# Reading a nanobody interface, mutation by mutation

The target is an ACT domain-containing protein from Hyphomicrobiales.

Target sequence: MTGKTSLQDLLASMEPVLIDGEFAFATVDGIPDTIVPLMSFREKEGITIIADIGQLEAAGVAYSFRCRQITLNVHSSLEAVGFLAAITACLSEAGMGVNPISAFYHDHLFIAEQNAAEALARLRALSRQSGV

Starting nanobody, numbered sequentially rather than by an antibody scheme: QVQLQESGGGLVQAGGSLRLSCTASGRTSIIGAMGWFRQAPGKDREFVAAIIWNSGVTDNAGSVKGRFTISRDNAKNTVYLQMNSLKPEDTAVYYCAAIGGGPLRNEDRYLYWGQGTQVTVSS

All structures and binding changes described here are computed predictions, not experimental observations.

## CDR3 beside the target's Asp29

The first mutant changes binder arginine 109 to asparagine. Arg109, in CDR3, forms a salt bridge with target Asp29 and a hydrogen bond to the backbone of target Glu45.

The mutation is predicted to diminish binding greatly. Asn109 only grazes Asp29, and binder Asn106 loses its own hydrogen bond to that residue. A short, neutral amide probably cannot replace arginine's reach and charge. The starting design remains the running best.

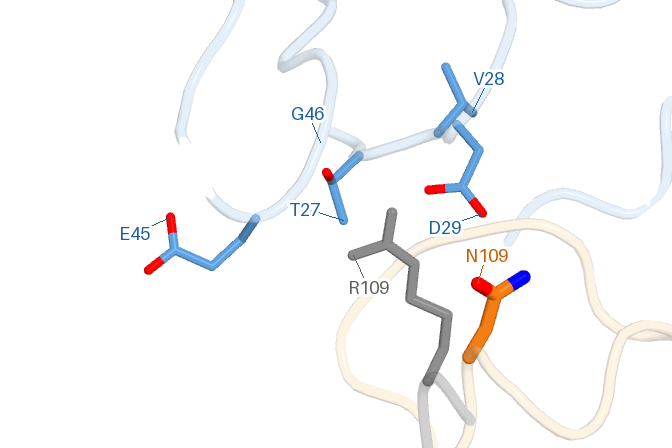
Arginine 109 (gray) to asparagine (orange), with target residues including Asp29 and Glu45 in blue. Throughout, dashed lines are the polar contacts of just the one model drawn; the text follows the consensus of the predictions, so the two can differ.

## The CDR loops around the target's Glu57 and Ala62

The next mutant combines serine 55 to asparagine in CDR2 with proline 103 to leucine in CDR3. Ser55 hydrogen-bonds to Glu57 on a target helix, while Pro103 rests against Val28 on a target strand.

The predicted effect is strongly negative. No reliable bound arrangement emerges, so there are no new contacts to interpret, and neither mutation can be blamed individually.

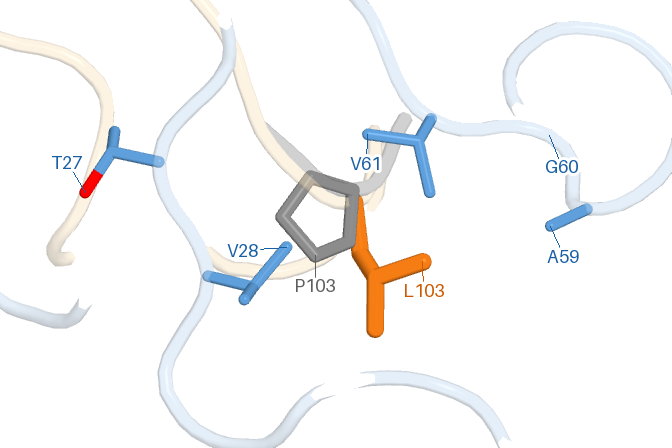
Proline 103 to leucine, near target Thr27, Val28 and Val61.

In CDR1, alanine 33 to methionine enlarges a residue that only brushes target Ala62.

This is predicted to diminish binding sharply, and the nanobody cannot be placed with confidence. There may be too little room for a long side chain here.

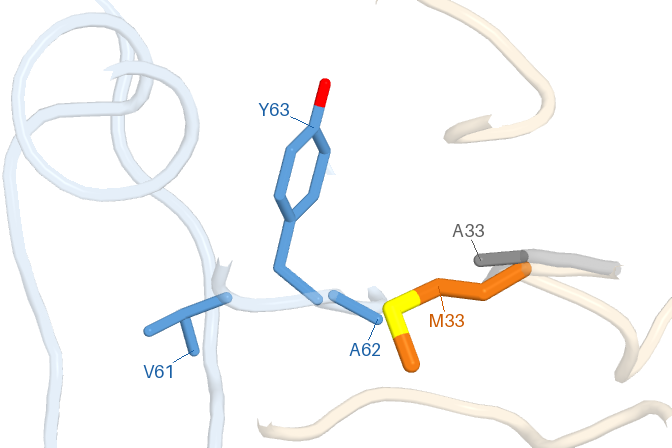
Alanine 33 to methionine, overlaid on the earlier design's pose beside target Val61, Ala62 and Tyr63.

Isoleucine 52 to methionine alters a CDR2 residue that lies against target Glu57 and Tyr63.

The predicted effect is about neutral, so Ile52 stays. Met52 keeps Glu57 and trades Tyr63 for target Gly60 and Val61, while binder Leu104 loses its packing against target Ala62. The gains and losses plausibly cancel.

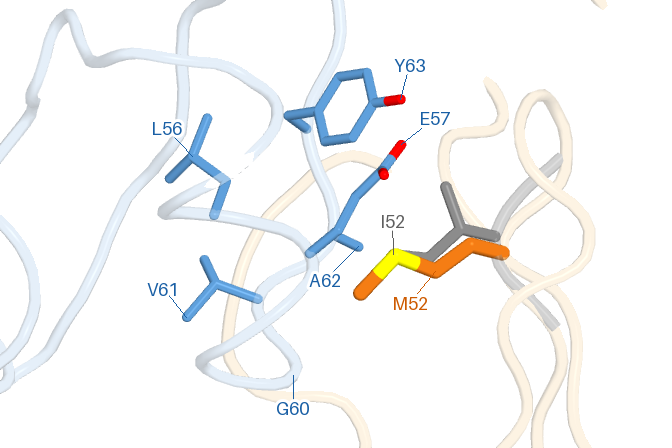
Isoleucine 52 to methionine, with target Glu57, Gly60, Val61 and Tyr63.

Two CDR3 mutations come together: isoleucine 99 to leucine and glycine 101 to tyrosine. Both original residues lightly touch target Ala62, and Gly101 also skims target Thr27 and Tyr63.

The pair is predicted to diminish binding. Leu99 now packs against Ala62 and Tyr101 against Thr27 and Tyr63, but binder Leu104 loses its packing with Ala62. The new side chains may shift the loop unfavorably, though their separate effects are unknown.

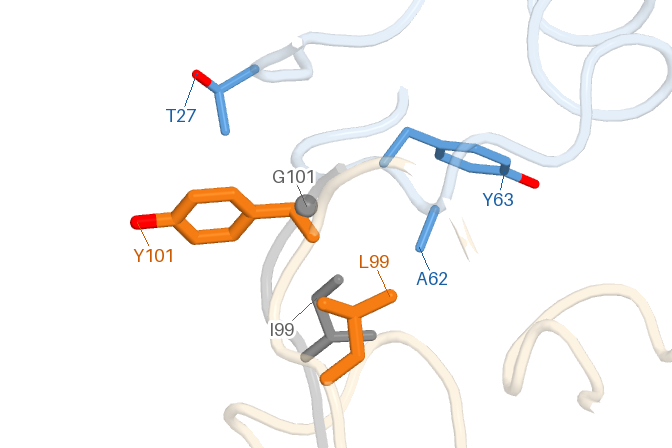
Isoleucine 99 to leucine and glycine 101 to tyrosine, with target Thr27, Ala62 and Tyr63.

Another mutant pairs glycine 32 to leucine in CDR1 with glycine 102 to aspartate in CDR3. Gly32 makes marginal contact with target Ala62 and Tyr63, and Gly102 shares a backbone-to-backbone hydrogen bond with Ala62.

The predicted effect is large and negative, with no dependable structure for the complex. Glycine fits tight spaces and allows unusual backbone angles, and either position might rely on that.

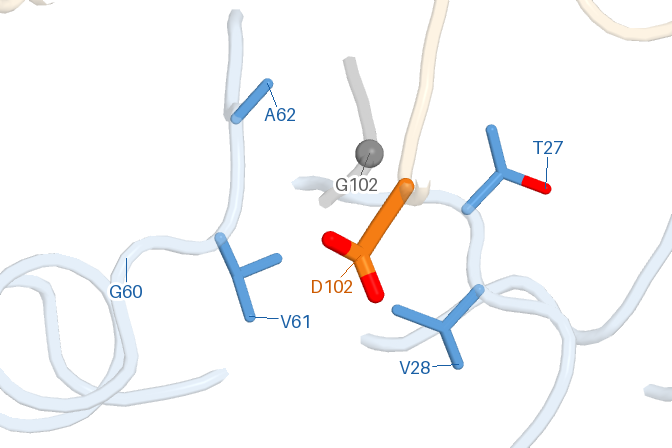
Glycine 102 to aspartate, near target Thr27, Val61 and Ala62.

Glycine 32 to isoleucine revisits the light contact with target Ala62 and Tyr63, this time alongside valine 57 to tyrosine. Val57, in CDR2, leans on target Glu57.

Together they are predicted to diminish binding substantially. Ile32 packs against Ala62 and Tyr63, and Tyr57 both contacts Glu57 and hydrogen-bonds to its backbone. Binder Ile52 exchanges its Glu57 contact for Ala62. These contacts do not readily explain so large a loss.

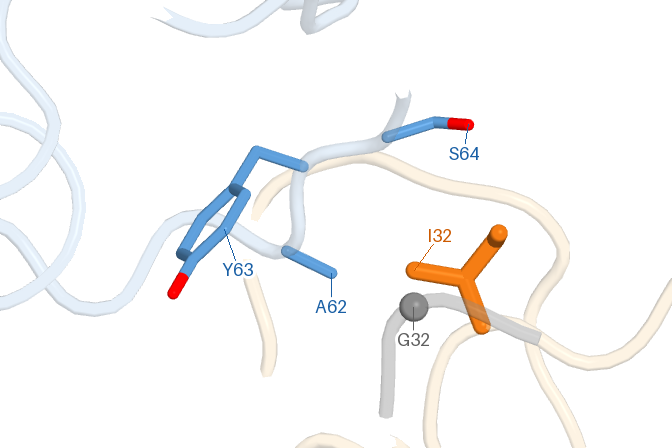
Glycine 32 to isoleucine, with target Ala62, Tyr63 and Ser64.

Alanine 33 to threonine puts a small, branched, polar side chain where CDR1 just reaches target Ala62.

The predicted effect is strongly negative, and the binding geometry is uncertain. Since both threonine and methionine fare badly, this position may need alanine's small size, perhaps to preserve the nanobody's own loop packing.

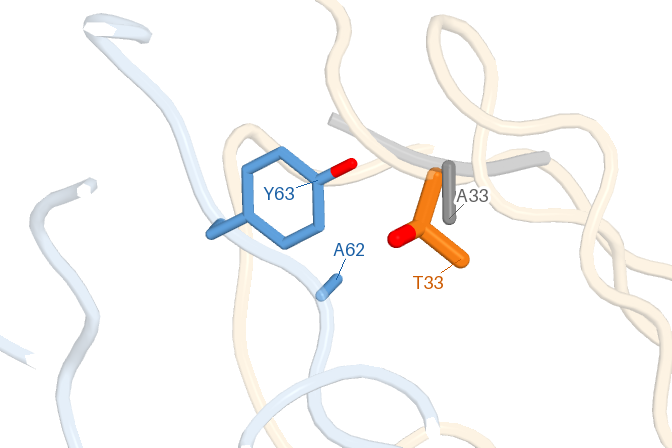
Alanine 33 to threonine, overlaid on the earlier design's pose beside target Ala62 and Tyr63.

Still on the starting design, serine 55 to arginine replaces the CDR2 residue that hydrogen-bonds to target Glu57.

This is predicted to boost binding. Arg55 lies along Glu57 and forms a salt bridge with it, while binder Asn54 gains a hydrogen bond to target Arg66. A long, positive side chain likely suits this acidic spot by offering both packing and charge pairing. The mutant becomes the running best.

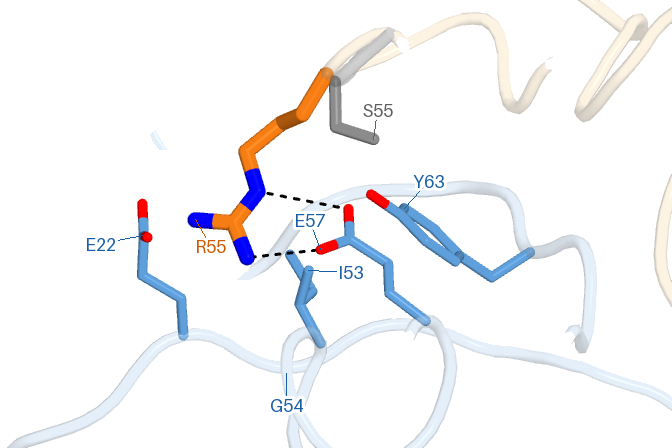
Serine 55 to arginine, with target Ile53, Gly54 and Glu57.

## CDR3 along the target's strand at Thr27

With Arg55 carried forward, the next mutation is glycine 101 to asparagine. The glycine makes only glancing contact with target Thr27, Ala62 and Tyr63.

The predicted effect is positive, and Asn101 joins the running best. It packs against target Ala26 and Tyr63 and hydrogen-bonds to both the backbone and side chain of Thr27. A compact amide seems to match the strand's polar groups, whereas the earlier tyrosine supplied only packing.

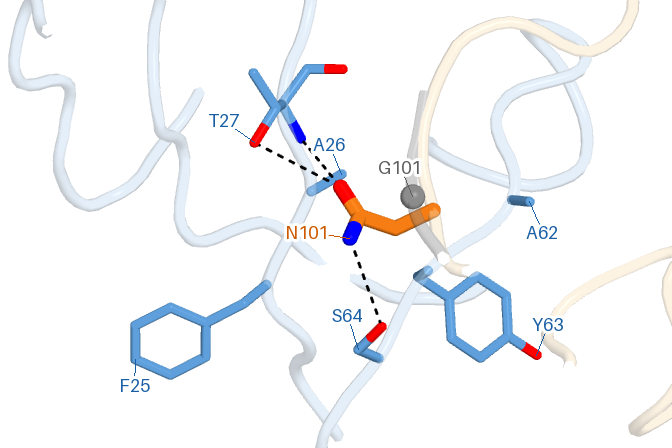
Glycine 101 to asparagine, with target Ala26, Thr27 and Tyr63.

On that background, glycine 100 to glutamine accompanies proline 103 to isoleucine. The backbone of Gly100 hydrogen-bonds to target Ser64, and Pro103 sits against target Val28.

The combination is predicted to boost binding, and both mutations enter the running best. Gln100 and Ile103 keep the same partners, while binder Asn101 loses its bond to the side chain of target Thr27. The contacts therefore do not explain the gain, and neither mutation can take sole credit. Proline is evidently dispensable here, at least on this background.

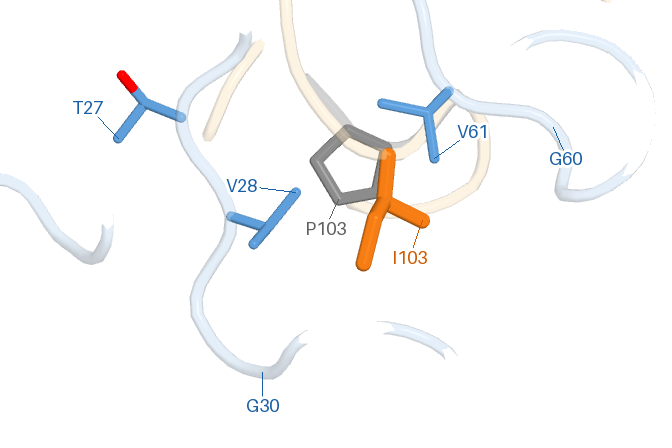
Proline 103 to isoleucine, near target Thr27, Val28 and Val61.

## CDR2 and CDR3 against the target's helix and loops

Isoleucine 52 to valine removes one carbon from the CDR2 side chain that spans target Glu57 and Tyr63.

The predicted effect is negative, so Ile52 is retained. Val52 still meets Tyr63 but no longer packs against Glu57. Reach probably matters, since the tolerated methionine kept that contact.

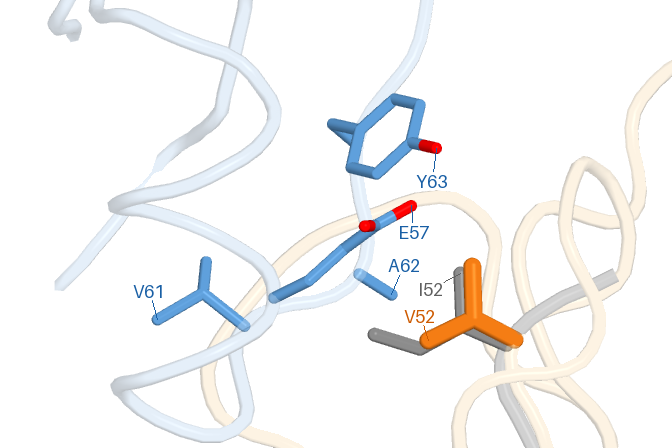
Isoleucine 52 to valine, with target Glu57 and Tyr63.

Asparagine 106 to aspartate changes the CDR3 amide that hydrogen-bonds to target Asp29.

Predicted binding is essentially unchanged, and the running best keeps Asn106. Asp106 gives up the hydrogen bond and places a negative charge near Asp29, which would ordinarily be unfavorable. Binder Arg109 might offset the repulsion, but the contacts alone do not account for this tolerance.

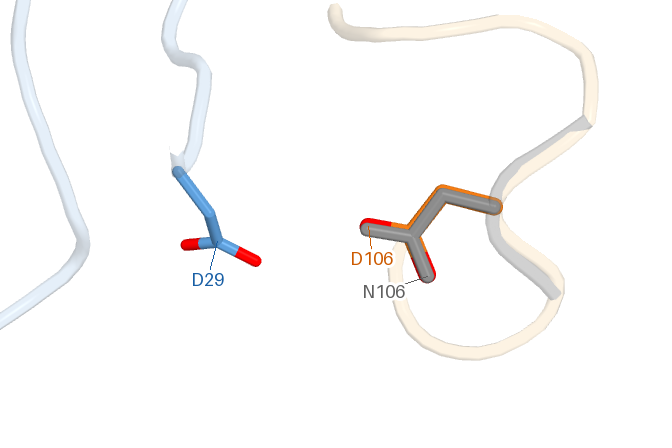
Asparagine 106 to aspartate, beside target Asp29.

Glycine 102 to leucine adds a side chain where the CDR3 backbone hydrogen-bonds to the backbone of target Ala62.

This single mutation is predicted to diminish binding severely, leaving no trustworthy bound structure, and is not kept. The close approach of the two backbones may leave room only for glycine. That would also fit the earlier double mutant carrying Asp102.

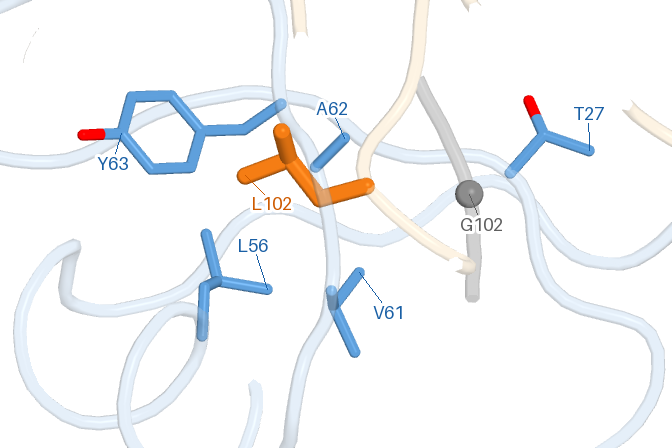
Glycine 102 to leucine, overlaid on the earlier design's pose near target Val61, Ala62 and Tyr63.

Leucine 104 to isoleucine moves the branch point of a CDR3 side chain. Leu104 nestles against target Gly60 and Ala62, and its backbone hydrogen-bonds to that of Gly60.

The predicted effect is roughly neutral, so Leu104 stays. Ile104 preserves all those interactions, and binder Ile52 gains contact with Gly60. Either hydrophobic shape appears to serve.

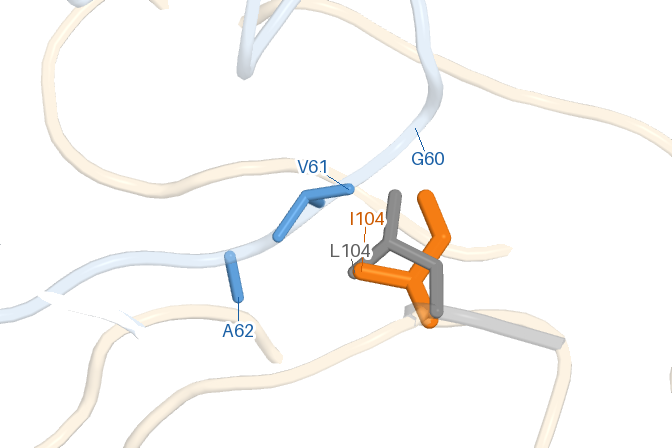
Leucine 104 to isoleucine, with target Gly60, Val61 and Ala62.

## The interface as a whole

The best design overall carries serine 55 to arginine, glycine 100 to glutamine, glycine 101 to asparagine and proline 103 to isoleucine. Together these are predicted to boost binding greatly over the start, and the interface is modelled with confidence.

Final sequence: QVQLQESGGGLVQAGGSLRLSCTASGRTSIIGAMGWFRQAPGKDREFVAAIIWNRGVTDNAGSVKGRFTISRDNAKNTVYLQMNSLKPEDTAVYYCAAIQNGILRNEDRYLYWGQGTQVTVSS

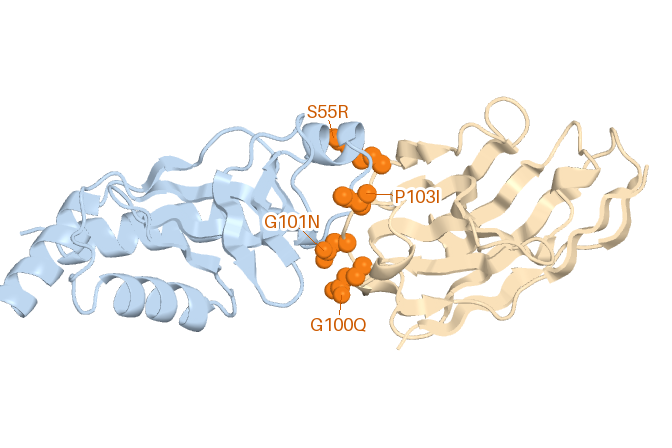
The final complex, with the target pale blue, the binder pale orange and side chains that differ from the start as orange spheres.

The predictions favor long, positive side chains opposite two acidic target residues. Binder Arg109 pairs with target Asp29, and binder Arg55 pairs with target Glu57 while also resting on target Ile53. Nearby, binder Asn54 hydrogen-bonds to target Tyr63 and Arg66.

In CDR3, the favored design makes backbone hydrogen bonds from positions 100, 102 and 104 to target Ser64, Ala62 and Gly60, respectively. A compact polar residue suits position 101: in the final model, asparagine bonds to the target's Thr27 backbone and to Ser64. Medium-sized hydrophobic side chains supply packing, with isoleucine or methionine at binder position 52, isoleucine at 103 (tested only alongside Gln100), and leucine or isoleucine at 104.

The predictions argue against shortening binder Ile52, giving up the charge and reach of Arg109, or enlarging Ala33 or Gly102. Bulky residues at binder positions 32 and 101 also look risky, although that evidence comes only from double mutants. On this target, extra contact alone does not reliably boost predicted binding.